Biochemist: The target is the cell division protein ZapA from Actinomycetota: MRVERVRENVFTVTATGQELSALVAGARMALEVMRGAPEHAPPEAVELLERVLREFDLARGRLAGDQGGG

The starting minibinder is: GLNPDGIRSDEELERLAAKAAPGYLNADANLPPDEEYPFTVPVSSKDELRSIVRLFRRLFDLLRKLAKRNGDKKAEAAYARDVRIHDKALKALQ

Predicted structure:
């Protein structure tokens, strides 16, 4: 895995499909944990994880070949 | 930033993560495991991304320990792989 900053608020991550799968699963679990404990989940953390998971899911869709349906 | 370690005990985090785990075990079987792919992540710093990845590692490590205690060798191996993946990511984020 390689990581490079490309903008003030944007990084590029270069990862394998196996690594991306682990990141997607980790983000989904972390969100469920935070939503299961809302009194201890800072809203900023939930919003950040939601944005990050959206980008992970978009990357997963491209790698899995969802475009065009075939 | 993110500080879920300060919010919950390991026991409660393990239980909450275990509720999510069935979805994970069935997810992403179709991804090509070895091809590299660049994607963007909307974080403000390396430290912020590192905190996210550390949280993911902690959750997978708790699930690995649970699977080991339960004798679930398949799940234990899968979670251990994910812990190793996150350890490599943390090294890349130093």
């Amino acid at each position: 895995m390689r990581v490079e900053r490309v903008r003030e608020n944007v990084f590029t991550v270069t990862a394998t499909g196996q690594e991306l799968s682990a990141l997607v699963a980790g983000a989904r679990m972390a969100l469920e944990v935070m939503r299961g404990a809302p009194e201890h989940a800072p809203p900023e953390a939930v919003e950040l994880l939601e944005r990050v998971l959206r980008e992970f899911d978009l990357a997963r869709g491209r790698l899995a070949g969802d475009q065009g349906g075939g | 930033g993110l500080n879920p370690d300060g919010i919950r005990s390991d026991e409660e985090l393990e239980r909450l993560a275990a509720k999510a785990a069935p979805g994970y075990l069935n997810a992403d079987a179709n991804l090509p495991p070895d091809e590299e792919y660049p994607f963007t992540v909307p974080v403000s710093s390396k430290d912020e991304l590192r905190s996210i990845v550390r949280l993911f590692r902690r959750l997978f490590d708790l699930l690995r320990k649970l699977a080991k205690r339960n004798g679930d060798k398949k799940a234990e191996a899968a979670y251990a792989r994910d812990v190793r993946i996150h350890d490599k990511a943390l090294k890349a984020l130093q």

Structural biologist: Every structure and binding outcome here is predicted by computation, and none is measured experimentally.

Biochemist: Sort the binder swap Arg81→Phe into a bin: stronger, weaker or no change.

Structural biologist: No predicted change. In the binder's third helix, arginine only grazes the target's Gln18, while phenylalanine rests against it. The extra contact brings no evident benefit, so the starting design remains the incumbent, our best so far.

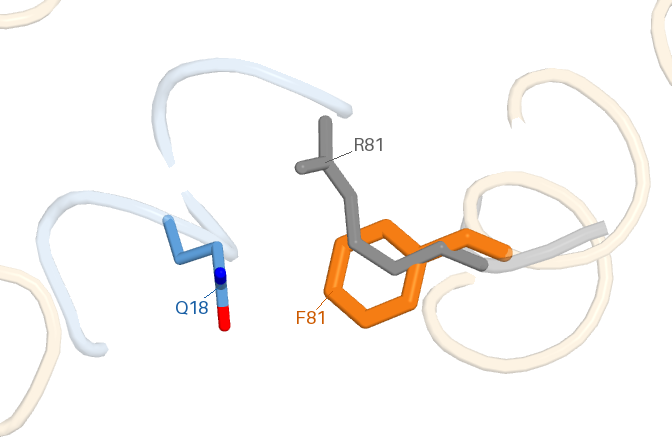
Arg81→Phe beside the target's Gln18, with the old side chain gray, the new one orange and target residues blue. The close-ups each come from a single predicted structure, whose polar contacts are dashed; the discussion ignores those that don't recur across predictions.

Biochemist: Does Ser45→Arg + Glu48→Ala + Arg81→Tyr reduce binding?

Structural biologist: Yes, predicted binding falls sharply. Alanine in the second helix loses glutamate's contact with the target's Leu48. Loop position 45 brushes the target's Phe11 as before, and tyrosine leans on its Gln18. Shortening residue 48 may hurt, but this round cannot separate the three swaps.

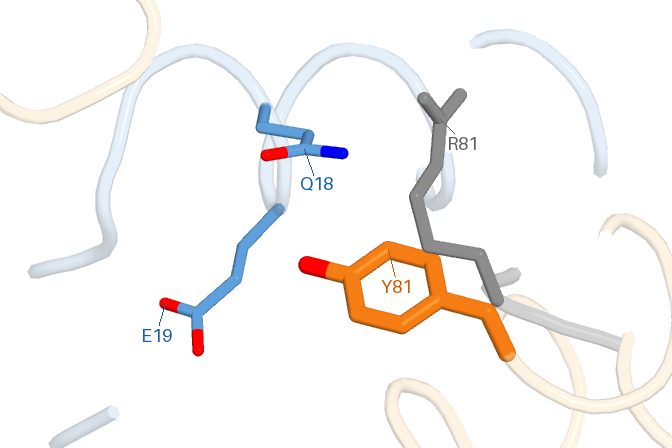
Arg81→Tyr with the target's Gln18 and Glu19.

Biochemist: Claim: Glu36→Gln binds better than the incumbent. Agree or disagree?

Structural biologist: Disagree; it's predicted to be about equal. This residue on the binder's strand gives up a salt bridge to the target's Arg2, keeps touching Thr14 and adds Ala15. The charge pair seems dispensable.

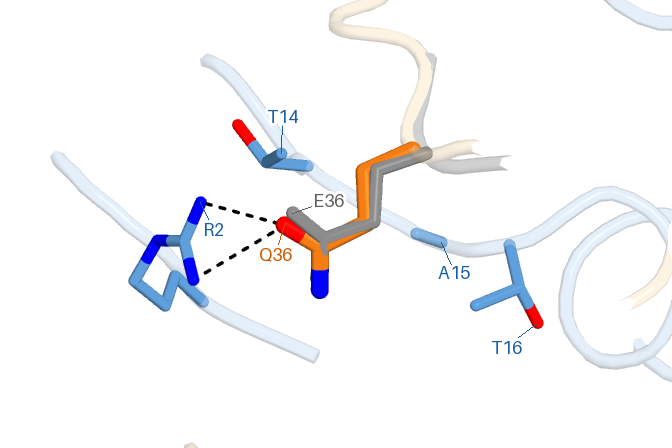
Glu36→Gln near the target's Arg2, Thr14, Ala15 and Thr16.

Biochemist: Classify binding with Pro33→Leu as increased, decreased or unchanged.

Structural biologist: Unchanged, by prediction. In the loop before the strand, proline's backbone hydrogen-bonds to the target's Thr16 and Gln18. Leucine loses those bonds and lies against Gln18 instead, perhaps an even trade.

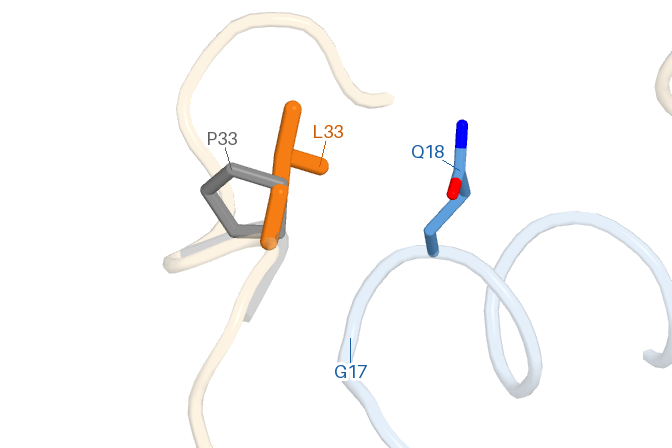
Pro33→Leu beside the target's Gly17 and Gln18.

Biochemist: What happens when the binder carries Val41→Thr?

Structural biologist: Binding is predicted to deteriorate. This strand residue keeps its backbone bond to the target's Phe11 and its contact with Val13, but loses Val52 and Phe56 on a target helix. Threonine is shaped like valine, with a hydroxyl replacing a methyl, and that polar group probably suits such greasy surroundings poorly.

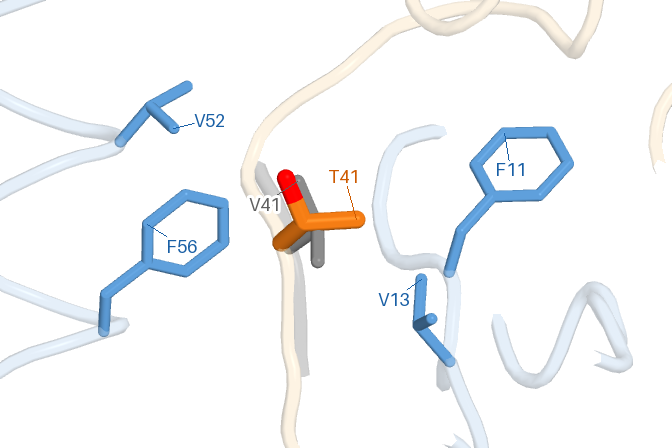
Val41→Thr among the target's Phe11, Val13, Val52 and Phe56.

Biochemist: Is Asp34→Gly + Phe39→Asn + Phe56→Met better, worse or the same?

Structural biologist: Worse, in the prediction. On the strand, Phe39 lies among the target's Val13, Ala15, Leu20, Phe56 and Ala59; asparagine exchanges that packing for an extra hydrogen bond to the Val13 backbone. In the second helix, methionine retains the target's Leu23, Gly26 and Ala27 but loses Ala30 and Leu49. Loop position 34 skims the target's Thr16 either way. Lost nonpolar contact is a plausible cause, though no single swap can be blamed.

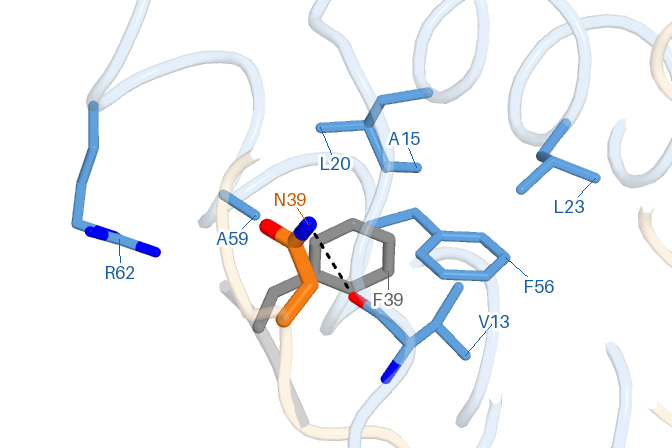
Phe39→Asn with target residues including Val13, Leu20, Phe56 and Ala59.

Biochemist: Which bin for Phe60→Tyr: stronger, weaker or no change?

Structural biologist: No change is predicted. Both rings, on the second helix, sit against the target's Gly26 and Met29. Tyrosine exchanges contact with the target's Ala25 for Ala22 and hydrogen-bonds to the backbone at Ala22 and Gly26. Burying a hydroxyl costs it its water partners, which may cancel the gain.

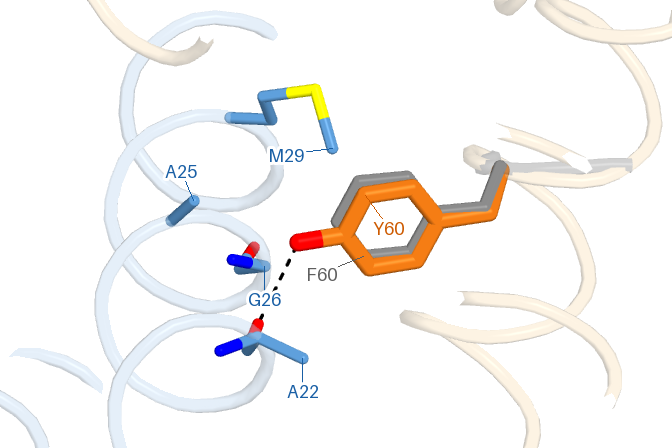
Phe60→Tyr against the target's Ala22, Ala25, Gly26 and Met29.

Biochemist: Does Leu16→Phe reduce binding?

Structural biologist: No, predicted binding holds. Leucine in the first helix touches the target's Val33, and phenylalanine extends to Gly36 and Ala37 as well. There seems to be room for a ring but little reward, so we still have the starting design.

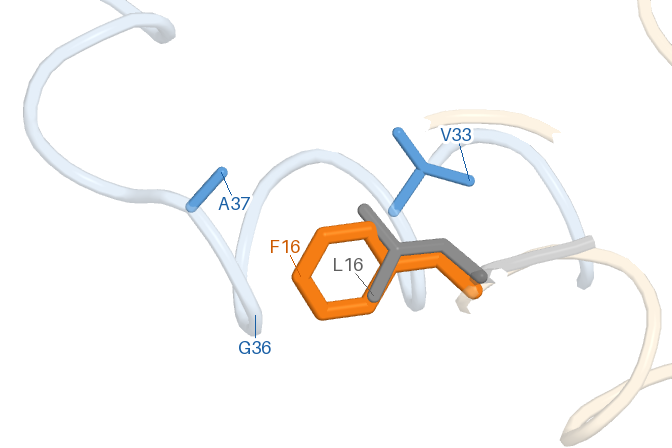
Leu16→Phe by the target's Val33, Gly36 and Ala37.

Biochemist: Claim: Phe39→Gln beats the incumbent. Agree or disagree?

Structural biologist: Agree, it's predicted to bind better, and it becomes the incumbent. Glutamine keeps the backbone bond to the target's Val13 and still reaches Leu20 and Phe56, while shedding the ring's packing against Val13, Ala15 and Ala59. Nearby, the binder's Thr40 settles against the target's Glu55, and its Pro42 gains a backbone hydrogen bond to the target's Arg51. Perhaps a slimmer side chain, longer than asparagine, lets the strand seat better while preserving some packing.

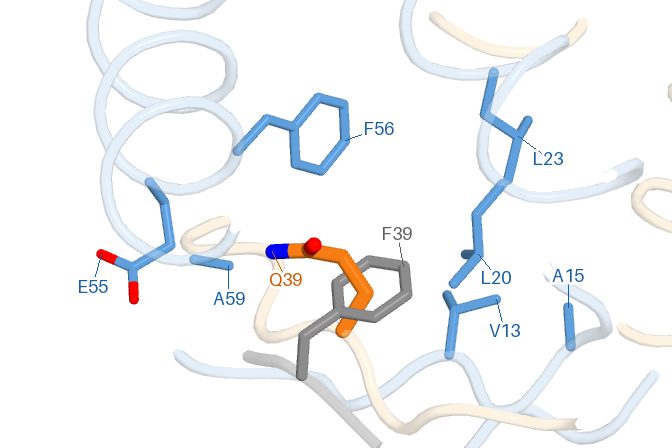
Phe39→Gln with target residues including Val13, Leu20, Glu55 and Phe56.

Biochemist: Classify Pro38→Tyr + Gln39→Ile + Val41→Leu: increased, decreased or unchanged?

Structural biologist: Predicted binding is decreased, although all three strand residues touch more of the target. Tyrosine meets its Thr14, isoleucine adds Val13, Glu55 and Ala59, and leucine reaches Phe56, which valine no longer contacts in the incumbent. Meanwhile the binder's Glu36 loses the target's Arg2, Ala15 and Thr16. The added bulk may shift the strand, but the swaps aren't tested apart.

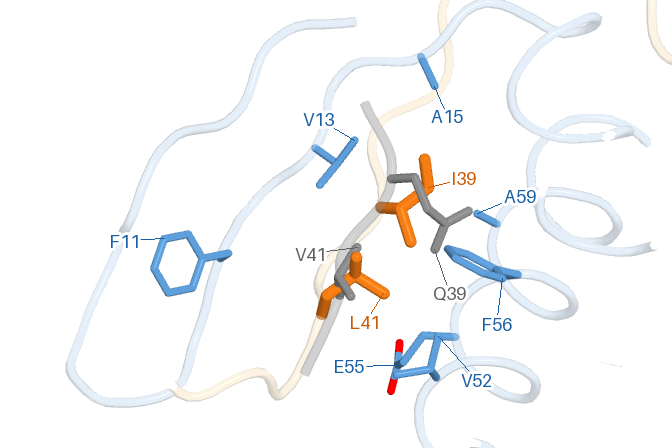
Gln39→Ile + Val41→Leu among target residues including Val13, Val52, Glu55 and Phe56.

Biochemist: What happens with Asn30→Glu + Ala89→Tyr + Ala92→Met?

Structural biologist: Predicted binding deteriorates badly, and the binder can no longer be placed reliably on the target. In the incumbent, Asn30 is a loop residue without a consistent partner. On the third helix, Ala89 sits against the target's Met1, and Ala92 grazes its Met1 and Val3. Large replacements might crowd that spot, but there are no trustworthy new contacts to check.

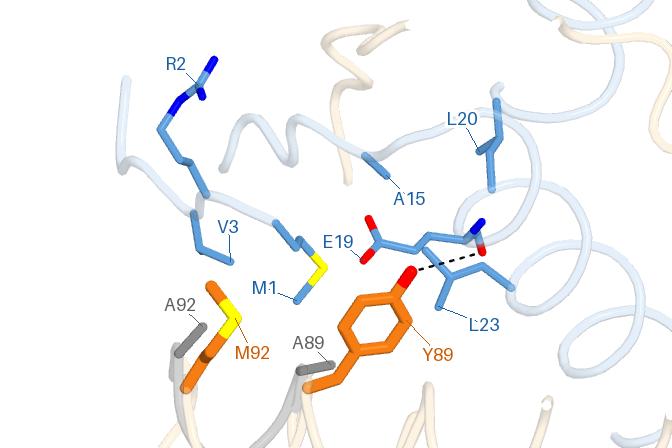
Ala89→Tyr + Ala92→Met with target residues including Met1, Val3 and Glu19.

Biochemist: Is Leu16→Ser better, worse or the same?

Structural biologist: Far worse, by prediction. Serine still touches the target's Val33, though the binder's Thr40 and Pro42 lose packing against the target's Glu55 and Arg51. Those changes hardly explain so large a drop. Since leucine and phenylalanine both serve here, I suspect a bulky nonpolar side chain is needed to cover Val33 or to steady the binder's own fold.

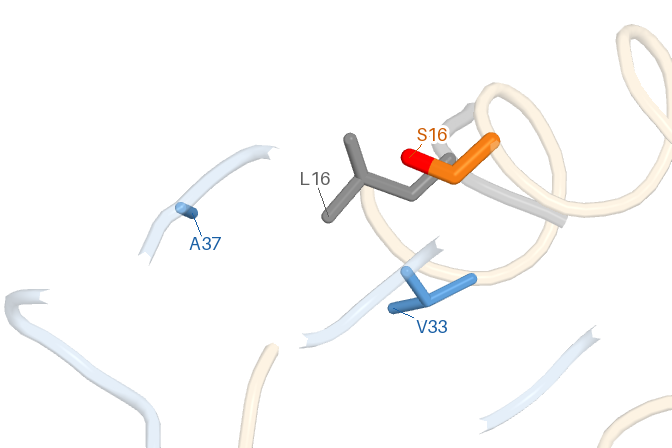
Leu16→Ser near the target's Val33 and Ala37.

Biochemist: Sort Asn30→Asp + Pro38→Val + Thr40→Glu: stronger, weaker or no change?

Structural biologist: A stronger predicted binder, and all three join Gln39 in the incumbent. Valine, generally better suited to strands than proline, rests on the target's Thr12. Glutamate adds contact with the target's Val10 and stays against its Glu55 despite their like charges. Asp30 finds no lasting partner, but the nearby binder residue Asp28 gains a salt bridge to the target's Arg28 and contact with its Phe56. The credit belongs to the set.

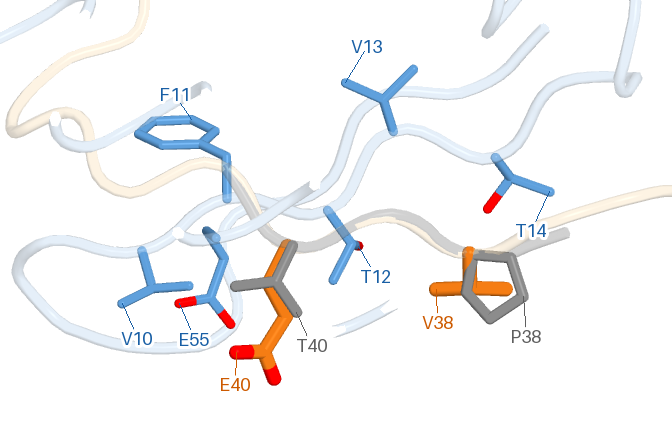
Thr40→Glu + Pro38→Val with target residues including Val10, Thr12 and Glu55.

Biochemist: Does Val43→Ala reduce binding?

Structural biologist: No, binding is expected to hold. Just past the strand, alanine keeps the backbone bond to the target's Asn9 and the contact with Phe11, but loses Leu48. The binder's Ile52 now touches that leucine and may compensate. The incumbent keeps valine.

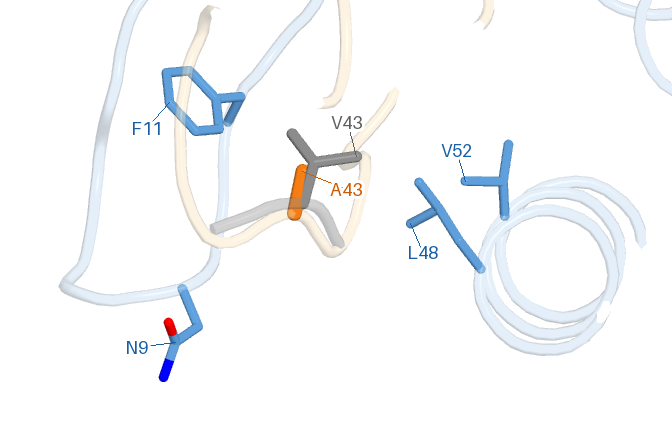
Val43→Ala near the target's Asn9, Phe11, Leu48 and Val52.

Biochemist: Claim: Leu31→Thr is a better binder. Agree or disagree?

Structural biologist: Disagree; it's predicted to bind worse. This loop leucine nestles against the target's Gly17, Leu20 and Phe56, and the shorter, more polar threonine holds on to none of them. The binder's Asp28 also loses its links to the target's Ser21, Arg28 and Phe56, suggesting that leucine anchors the surrounding loop.

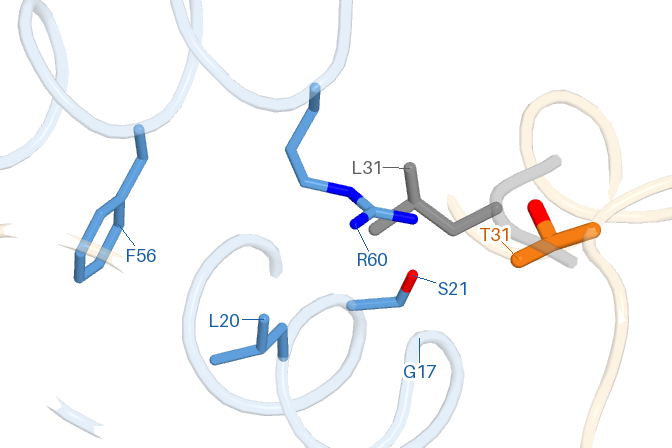
Leu31→Thr with target residues including Gly17, Leu20 and Phe56.

Biochemist: Classify Glu36→Val: increased, decreased or unchanged?

Structural biologist: Unchanged in the prediction. Glutamate, already without its salt bridge in this incumbent, rests on the target's Thr14, whereas valine only skims that stretch. As with glutamine earlier, the side chain seems to matter little.

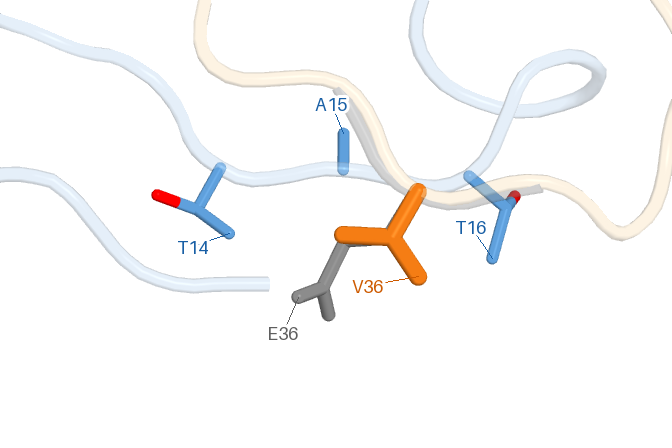
Glu36→Val alongside the target's Thr14, Ala15 and Thr16.

Biochemist: What happens with Ser44→Ala?

Structural biologist: Predicted binding stays level. The loop serine's backbone hydrogen-bonds to the target's Arg5, while alanine makes only glancing contact with Arg5, Glu8, Asn9 and Phe11. That bond apparently contributes little.

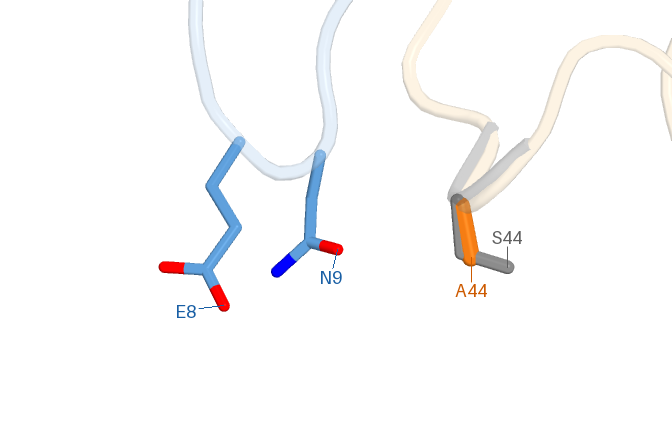
Ser44→Ala near the target's Glu8 and Asn9.

Biochemist: Is Ala75→Leu better, worse or the same?

Structural biologist: The same, as modelled. Neither side chain at this third-helix position engages the target. Elsewhere, the binder's Tyr24 exchanges contact with the target's Ala25 for a hydrogen bond and packing with Glu32, to no evident advantage.

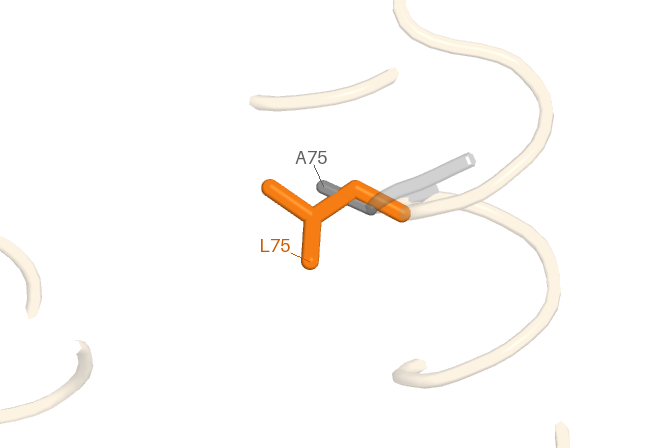
Ala75→Leu, with no target residue close enough to be drawn.

Biochemist: Which design is best overall?

Structural biologist: The one carrying Asn30→Asp + Pro38→Val + Phe39→Gln + Thr40→Glu. It is predicted to bind far better than the start, with a confidently modelled interface.

Its sequence is: GLNPDGIRSDEELERLAAKAAPGYLNADADLPPDEEYVQEVPVSSKDELRSIVRLFRRLFDLLRKLAKRNGDKKAEAAYARDVRIHDKALKALQ

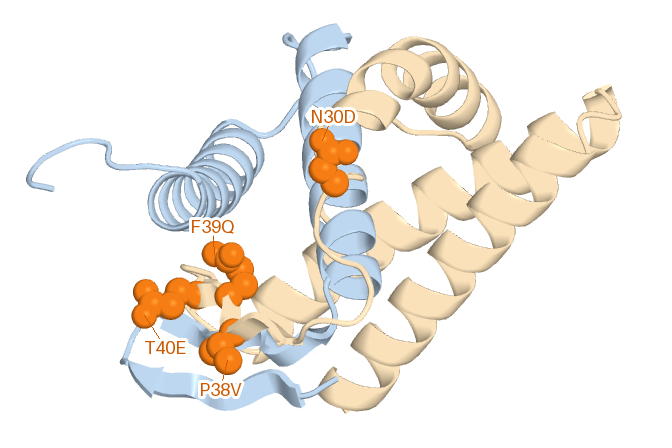
The whole final complex, with the target pale blue, the binder pale orange and side chains that differ from the start as orange spheres.

Biochemist: So what does this target want from a binder?

Structural biologist: The predictions favor a strand paired with the target's own, with binder residues 37, 39, 41 and 43 bonding backbone to backbone with the target's Ala15, Val13, Phe11 and Asn9. Along it, they favor glutamine over phenylalanine at 39 and nonpolar valine at 41. Val38 and Glu40 are supported only as a set with Asp30.

Beyond the strand, they favor leucine at 31, against the target's Leu20 and Phe56, with Asp28 pairing with the target's Arg28. Position 16 suits a large nonpolar residue over the target's Val33. The binder's Leu55, Phe56, Leu59 and Phe60 cover the target helix from Ala25 to Val33, with tyrosine tolerated at 60, though that patch is only lightly tested.

They disfavor small polar residues at binder positions 16, 31 and 41. Added bulk along the strand or at 89 and 92 also looks risky, on evidence from combined swaps alone. Positions 33, 36, 43, 44, 75 and 81 accept the single swaps tried without gain, and more contact does not by itself mean better predicted binding.